User: How can a nanobody grip a site where hydrophobic side chains lie among charges of both signs? The target is a bacterial restriction endonuclease type IV Mrr domain-containing protein.

Target: MGKFAEYQLATDFRSRKRFPLSVYFNGLPDTDIANTPLNIIEVKQRVKFQRQDGKEMEIDVMALSDDNRVVLVEVKKRNERVGITVVKDFLEKCNTYATMFADKKIMPAFLSTGGFTEEALLFCEDKEIGTAEKIEYFV

Starting nanobody: QVQLQESGGGLVQAGGSLRLSCAASGSISSLMWWTWYRQAPGKQREWVATMWPDGKPQYASSVEGRFTLSRDNAKNTVYLQMNSLKPEDTAVYYCNLRDNTEGYWGQGTQVTVSS

Here is the predicted structure of the unmutated complex.
């Protein structure tokens, strides 16, 4: 049900009043950027970009705030744990986005309903990627 | 707090060379990467080259083979060696140093390539 998890997250982002990203994701850095409640003004799903090297990349959920913060979310709905290679590929997408949109503040986050390997979680913590295994929806 | 200072721009004949420098002052983290952008009058800002944290350079296709990035970690400085310059390389060149959430810009340095 990867489509449903992605859809549910995007719907909740669209409907929720000002909230800190920590409502949904663990392991966020203790910074003003991460702690300040988000006011989401636009949510897009499965957004495609042409990279500078000519390759295409896709972001599963992108949430834009009114203060130049952009939440980039990768969503995996599988029984398997997400390993370090997958989170590294996601980080590469986020860094590429940041070079394409140099004035944005990027908040990377990864939702895996199958969870993460220990190595992947340590990598996410080290690289300041928020993680979640489930989303509790309100209303 | 990081401050960036670009230098090395100027006027040069087509086919010539210039070397741009971007020196950082203050504390920089190992997560940060360096990028050169350029902007010609009436055009959108264009990505030129990135020095990733692991020291790997990446170049726009329009400059690959002609431009070379290098880094001096002891001086917190990156260099852009620009060879075989063309009139279409004329722009203000901007240095950027950032991670996901924080970015710092230099003031820009003008490069003008006359034919």
């Amino acid at each position: 049900m990867g489509k449903f998890a992605e859809y549910q997250l995007a719907t909740d982002f669209r409907s929720r009043k000002r909230f800190p990203l920590s409502v949904y994701f663990n392991g966020l850095p203790d910074t003003d950027i991460a702690n300040t409640p988000l006011n989401i003004i636009e949510v897009k799903q499965r957004v495609k970009f042409q990279r500078q090297d000519g390759k295409e990349m896709e972001i599963d959920v992108m949430a834009l705030s009114d203060d130049n913060r952009v939440v980039l979310v990768e969503v995996k709905k599988r029984n398997e744990r997400v390993g370090i290679t997958v989170v590294k590929d996601f980080l590469e997408k986020c860094n590429t986005y940041a070079t394409m949109f140099a004035d944005k503040k990027i908040m990377p986050a990864f939702l895996s309903t199958g969870g993460f390997t220990e190595e992947a979680l340590l990598f996410c913590e080290d690289k300041e990627i928020g993680t979640a295994e489930k989303i509790e929806y309100f209303v | 707090q990081v401050q960036l200072q670009e230098s090395g721009g100027g006027l040069v004949q087509a086919g010539g060379s210039l070397r741009l420098s971007c020196a950082a002052s203050g504390s920089i983290s190992s997560l940060m990467w360096w990028t050169w952008y350029r902007q010609a009058p009436g055009k959108q800002r264009e990505w030129v080259a990135t020095m990733w944290p692991d020291g790997k350079p990446q170049y726009a296709s329009s400059v690959e083979g002609r431009f070379t990035l290098s880094r001096d970690n002891a001086k917190n400085t990156v260099y852009l060696q620009m060879n075989s310059l063309k009139p279409e390389d004329t722009a203000v060149y901007y240095c950027n140093l950032r991670d996901n959430t924080e970015g710092y810009w230099g003031q820009g340095t003008q490069v003008t390539v006359s034919s």

Model: It has to cover nonpolar surface without stranding polar groups away from water. Every statement about binding here rests on computed structures and outcomes, not on experiments. Numbering runs sequentially along each chain, without an antibody scheme.

User: What does W33M+W52H+N100Y do to the binder?

Model: It is predicted to impair binding severely, leaving no reliable pose. In the starting design, W33 in CDR1 and W52 in CDR2 cover the target helix at N95 and T99. Shrinking both may remove that support, but the three substitutions cannot be separated.

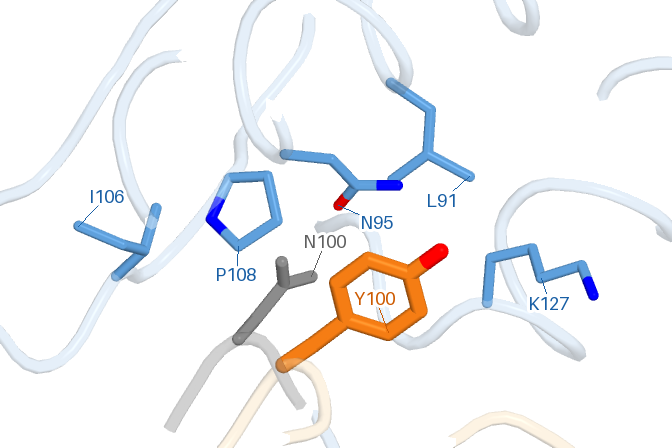
N100Y is overlaid on the earlier pose near target L91, I106 and P108, with old side chains gray, new ones orange and target residues blue. Dashes in these pictures mark polar contacts in a single prediction; the text follows the consensus of the predictions, so the two can differ.

User: And P57I+Q58K+D99S?

Model: This is a better predicted binder and becomes the best design so far. In CDR2, Q58 only grazes target D53, whereas K58 forms a salt bridge with target E92, despite the like charge of target R51 nearby. Binder positions 57 and 99 make no lasting contact before or after, and W33 loses target N95. The bridge is a plausible cause, though no trial isolates it.

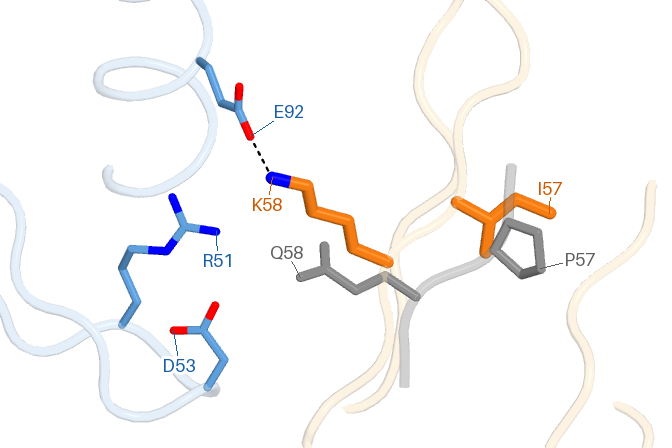
Q58K and P57I are shown with target R51, D53 and E92.

User: How does T50Q+W52S+R98E fare?

Model: It scores far below the best design so far, with no dependable pose. Binder T50 and W52 normally rest on target T99, while R98 in CDR3 hydrogen-bonds to the backbone of target A102 and K104. Glutamate cannot donate such bonds, though all three substitutions may contribute.

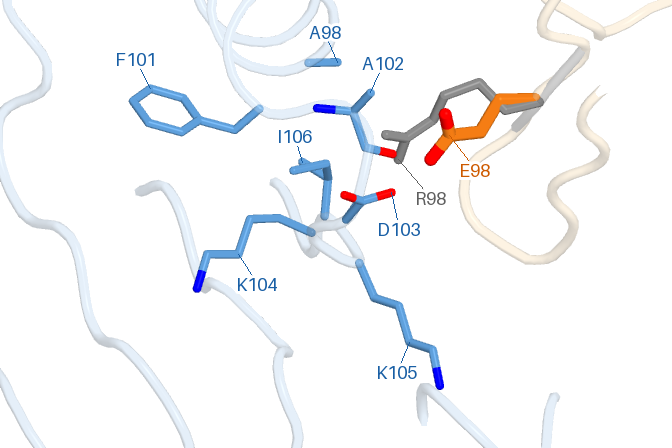
R98E is superimposed on the earlier pose beside target A102 and K104.

User: What about L31R in CDR1?

Model: It is predicted to bind much more weakly. Leucine lies against target E128; arginine keeps that contact, adds a salt bridge there and hydrogen-bonds to the backbone of target D126. These contacts don't explain the loss, but the pose also shifts, which may offset them.

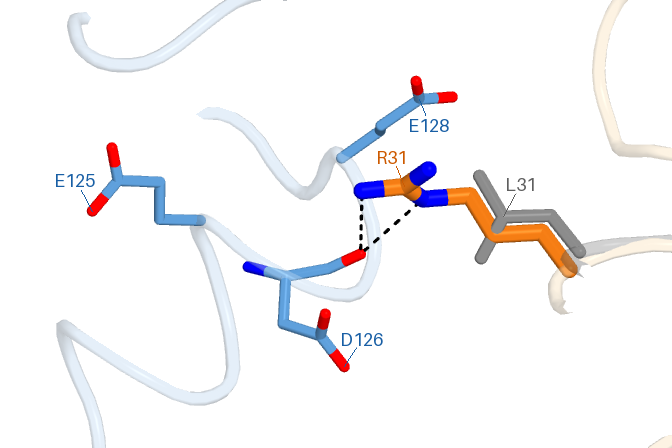
L31R appears with target E125, D126 and E128.

User: What comes of L31F+W52R+R98A?

Model: The combination is computed to be highly unfavorable, and no clear pose emerges. It alters the binder's contact with target E128, replaces the ring over target N95 and T99, and removes the arginine's hydrogen bonds. Any of these could matter.

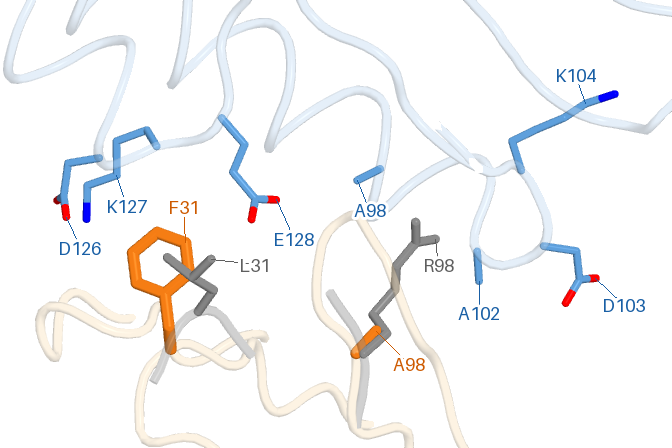
R98A and L31F are overlaid on the earlier pose near target A102, K104 and E128.

User: And T101D in CDR3?

Model: This is a far poorer predicted binder, without a reliable pose. Threonine sits against target I33, so aspartate may be putting a charge where nonpolar contact is needed.

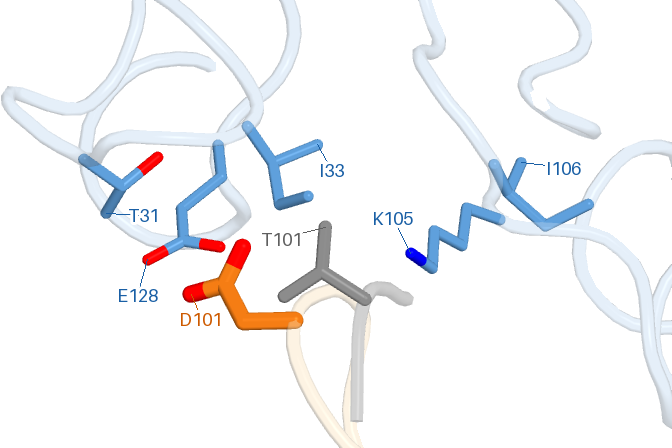
T101D is placed on the earlier pose near target I33, K105 and I106.

User: What does L31F do alone?

Model: It is predicted to impair binding greatly, and the model finds no convincing pose. Perhaps a rigid ring fits less easily than leucine against target E128.

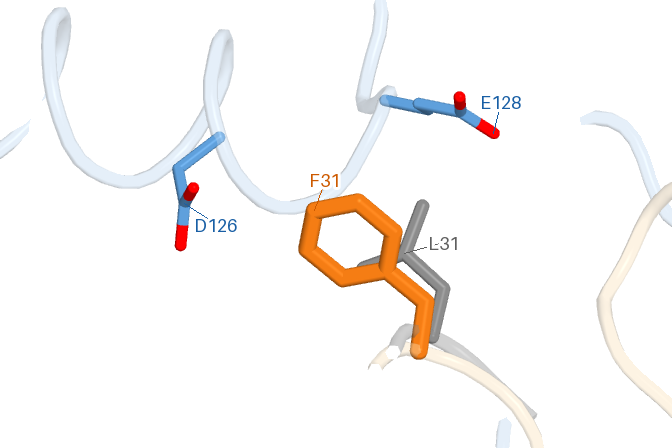
L31F is superimposed on the earlier pose beside target D126 and E128.

User: How about N100F in CDR3?

Model: N100F is predicted to bind more tightly and is carried forward. Asparagine touches only target I106, with which it shares a backbone hydrogen bond. Phenylalanine keeps both interactions and also reaches target L91, C94 and P108, apparently filling a hydrophobic pocket. Binder W105, in the framework, gains a hydrogen bond to target D103.

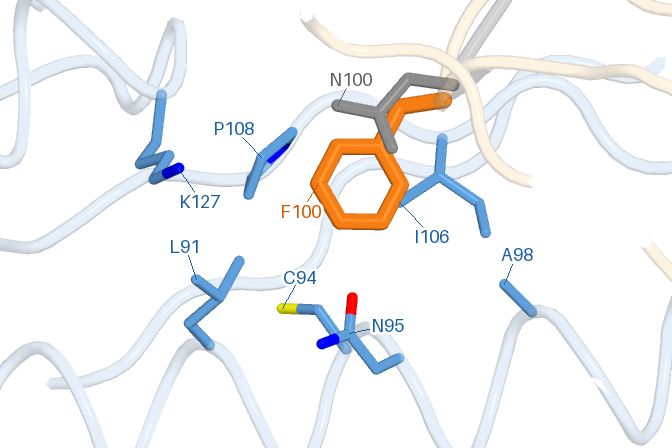
N100F is shown with target L91, C94, I106 and P108.

User: What happens with R98K?

Model: It scores below the best design so far. Lysine keeps the hydrogen bond to the backbone of target K104 but merely touches A102, and extra packing by binder T50 and F100 does not compensate. Arginine's branched tip can probably serve several carbonyls better than a single amine can.

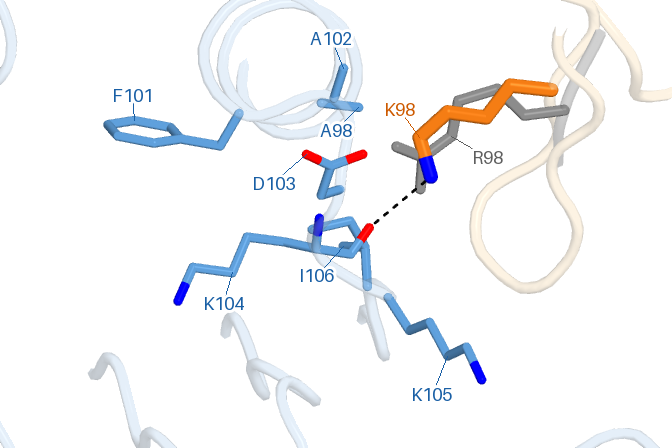
R98K appears beside target A102, D103 and K104.

User: And F100W?

Model: It is predicted to improve binding, making this the best design so far. Tryptophan retains all of phenylalanine's contacts and adds a hydrogen bond to the backbone of target K127. Its ring NH probably lets it satisfy a polar group while filling the pocket.

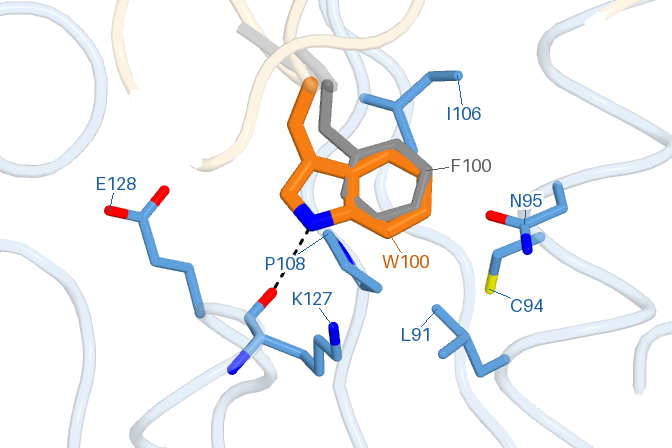
F100W is shown among target L91, C94, I106, P108 and K127.

User: What does R98N do?

Model: It makes a much poorer predicted binder. Arginine by now bonds to the backbone of target F101, A102 and K104, while asparagine reaches only A102. It seems too short to span this loop.

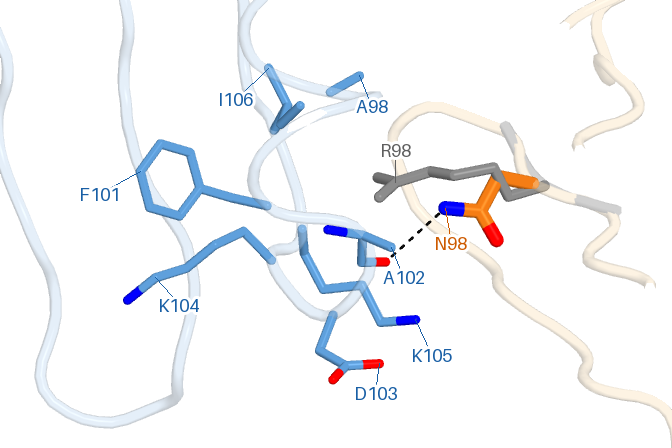
R98N is drawn with target F101, A102 and K104.

User: How does W100Y compare?

Model: Tyrosine scores far below tryptophan. It keeps the pocket contacts but trades the hydrogen bond to target K127 for one to target N95. Its hydroxyl may be poorly suited here, though the contacts hardly explain so large a drop.

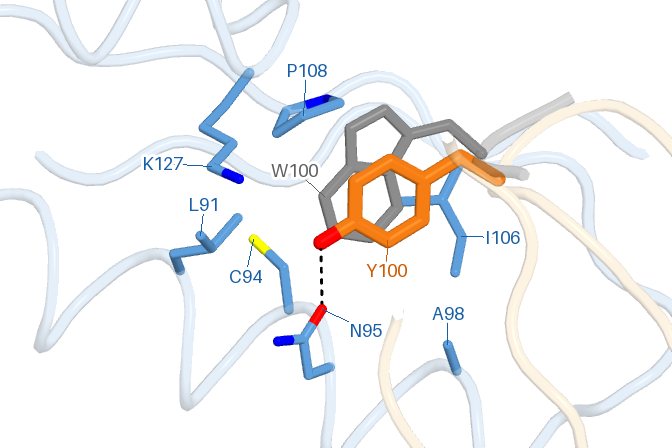
W100Y appears with target L91, N95, I106 and K127.

User: What about L31F on the current design?

Model: It is computed to be unfavorable. This time a pose holds, with the ring on target K127 instead of leucine's partner E128, and binder T101 also touching target K105. The new contacts apparently fail to replace the old fit.

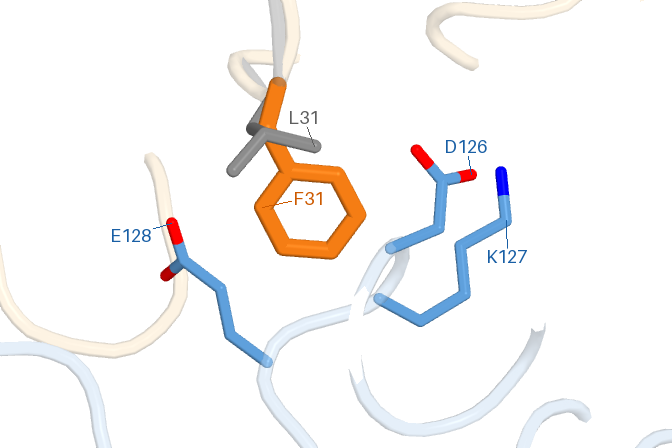
L31F is shown beside target D126, K127 and E128.

User: And W52N+K58N+W100Y?

Model: The variant is predicted to bind far more weakly. Binder N52 keeps target N95 but loses T99, N58 gives up the salt bridge to target E92, and Y100 loses target L91 and the K127 bond while touching E128. Binder K56 takes over the bridge, without rescuing the design. W100Y is costly alone, so the share of the other two is unclear.

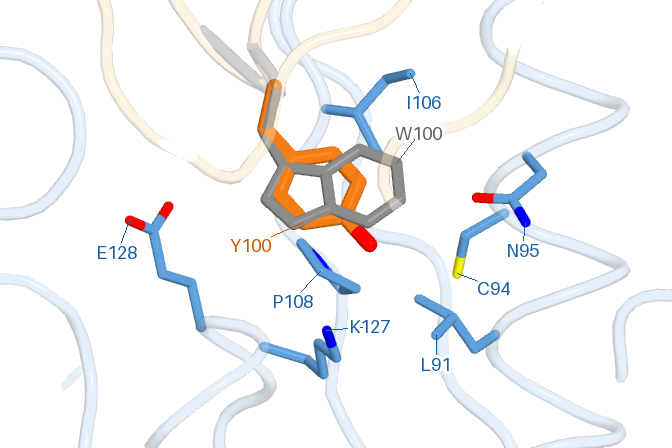
W100Y is drawn with target L91, I106, K127 and E128.

User: What comes of W100K?

Model: It is computed to be strongly unfavorable, with no trustworthy pose. Lysine replaces a broad ring with a thin, charged chain, probably a poor match for the pocket lined by target L91, C94, I106 and P108.

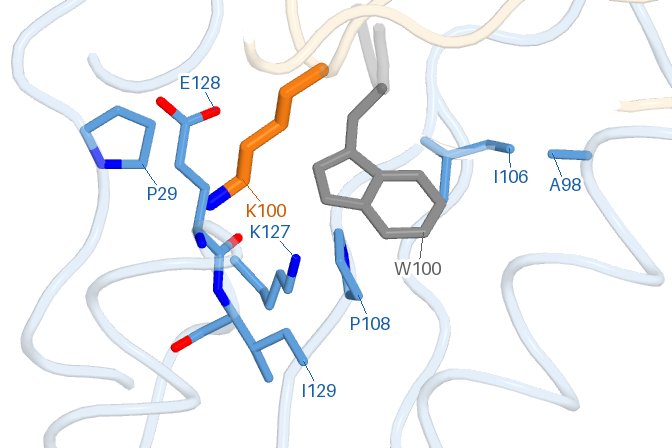
W100K is overlaid on the earlier pose near target I106, P108 and K127.

User: And W100V?

Model: Valine is predicted to impair binding sharply. It still touches target C94, I106 and P108, but loses L91 and the hydrogen bonds to I106 and K127. Binder R98 also loses its bond to target F101. Nonpolar character seems insufficient without the size to fill the pocket.

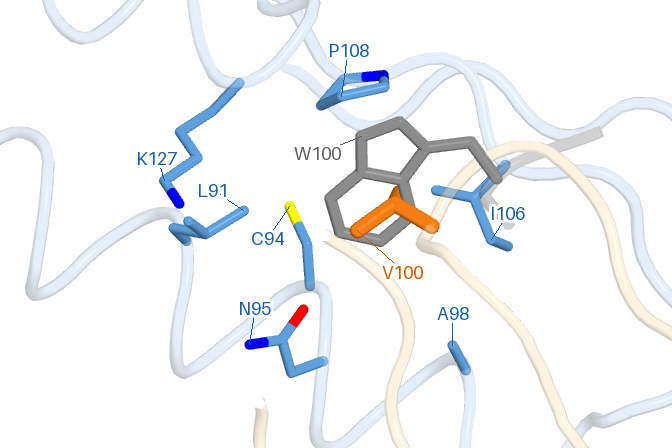
W100V appears among target L91, C94, I106 and P108.

User: What does L31R do on the current design?

Model: Predicted binding is essentially unchanged, so leucine stays. Arginine keeps the contact with target E128 and adds a hydrogen bond to the backbone of target D126, with no salt bridge. Its earlier penalty does not recur, suggesting that the effect depends on the rest of the interface.

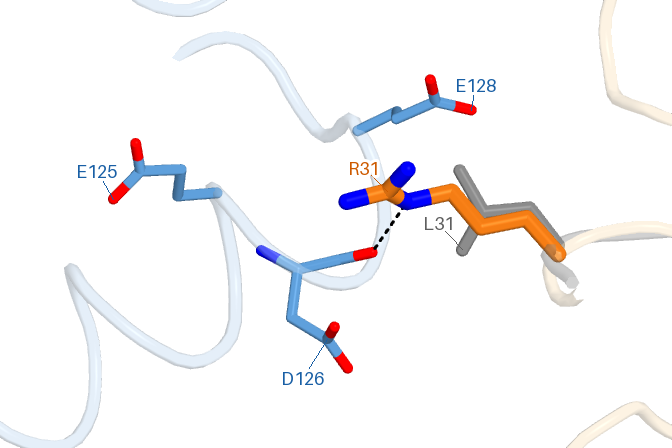
L31R is shown with target E125, D126 and E128.

User: How does L31Y+K58Q+W100D fare?

Model: It scores far below the best design so far and has no reliable pose. It replaces the leucine against target E128, removes the charge paired with target E92 and swaps the pocket's tryptophan for an acid. That swap looks damaging, but is not isolated.

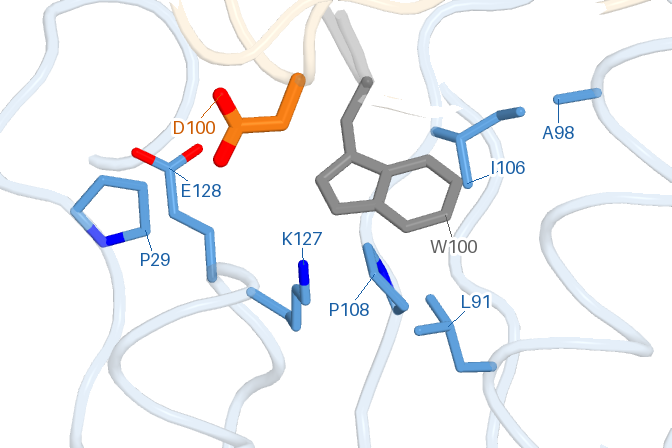
W100D is superimposed on the earlier pose near target L91, I106 and P108.

User: Which design comes out best overall?

Model: The one carrying P57I+Q58K+D99S+N100W. It is a far better predicted binder than the start, with a confidently modelled interface.

Final nanobody: QVQLQESGGGLVQAGGSLRLSCAASGSISSLMWWTWYRQAPGKQREWVATMWPDGKIKYASSVEGRFTLSRDNAKNTVYLQMNSLKPEDTAVYYCNLRSWTEGYWGQGTQVTVSS

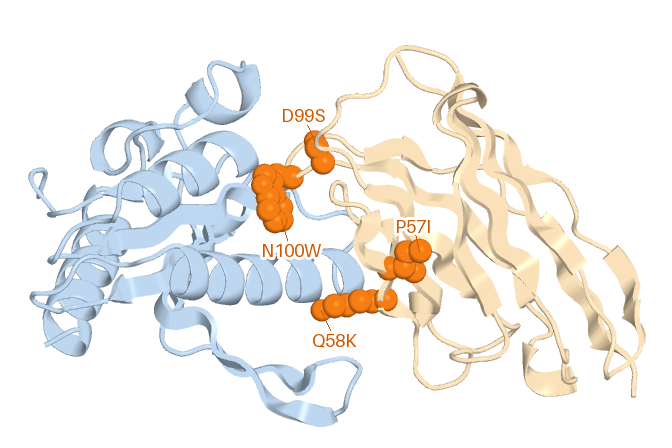
The final complex shows the target in pale blue, the binder in pale orange and side chains that differ from the start as orange spheres.

User: What does this target want from a binder?

Model: The predictions favor a large aromatic at binder position 100, ideally tryptophan, which fills the pocket of target L91, C94, I106 and P108 and bonds to the K127 backbone. They favor arginine at binder 98 for the backbone of target F101, A102 and K104, and threonine over aspartate at binder 101, against target I33.

Binder K58 opposite target E92, and W33 and W52 on the target helix, also appear useful, though they are only changed in combinations. Framework Y37, W47 and W105 add contacts that no trial tests directly. Leucine suits binder position 31.

The predictions argue against lysine or asparagine at binder 98, phenylalanine at 31, and tyrosine, small or charged side chains at 100. An extra polar contact alone is no assurance of tighter predicted binding.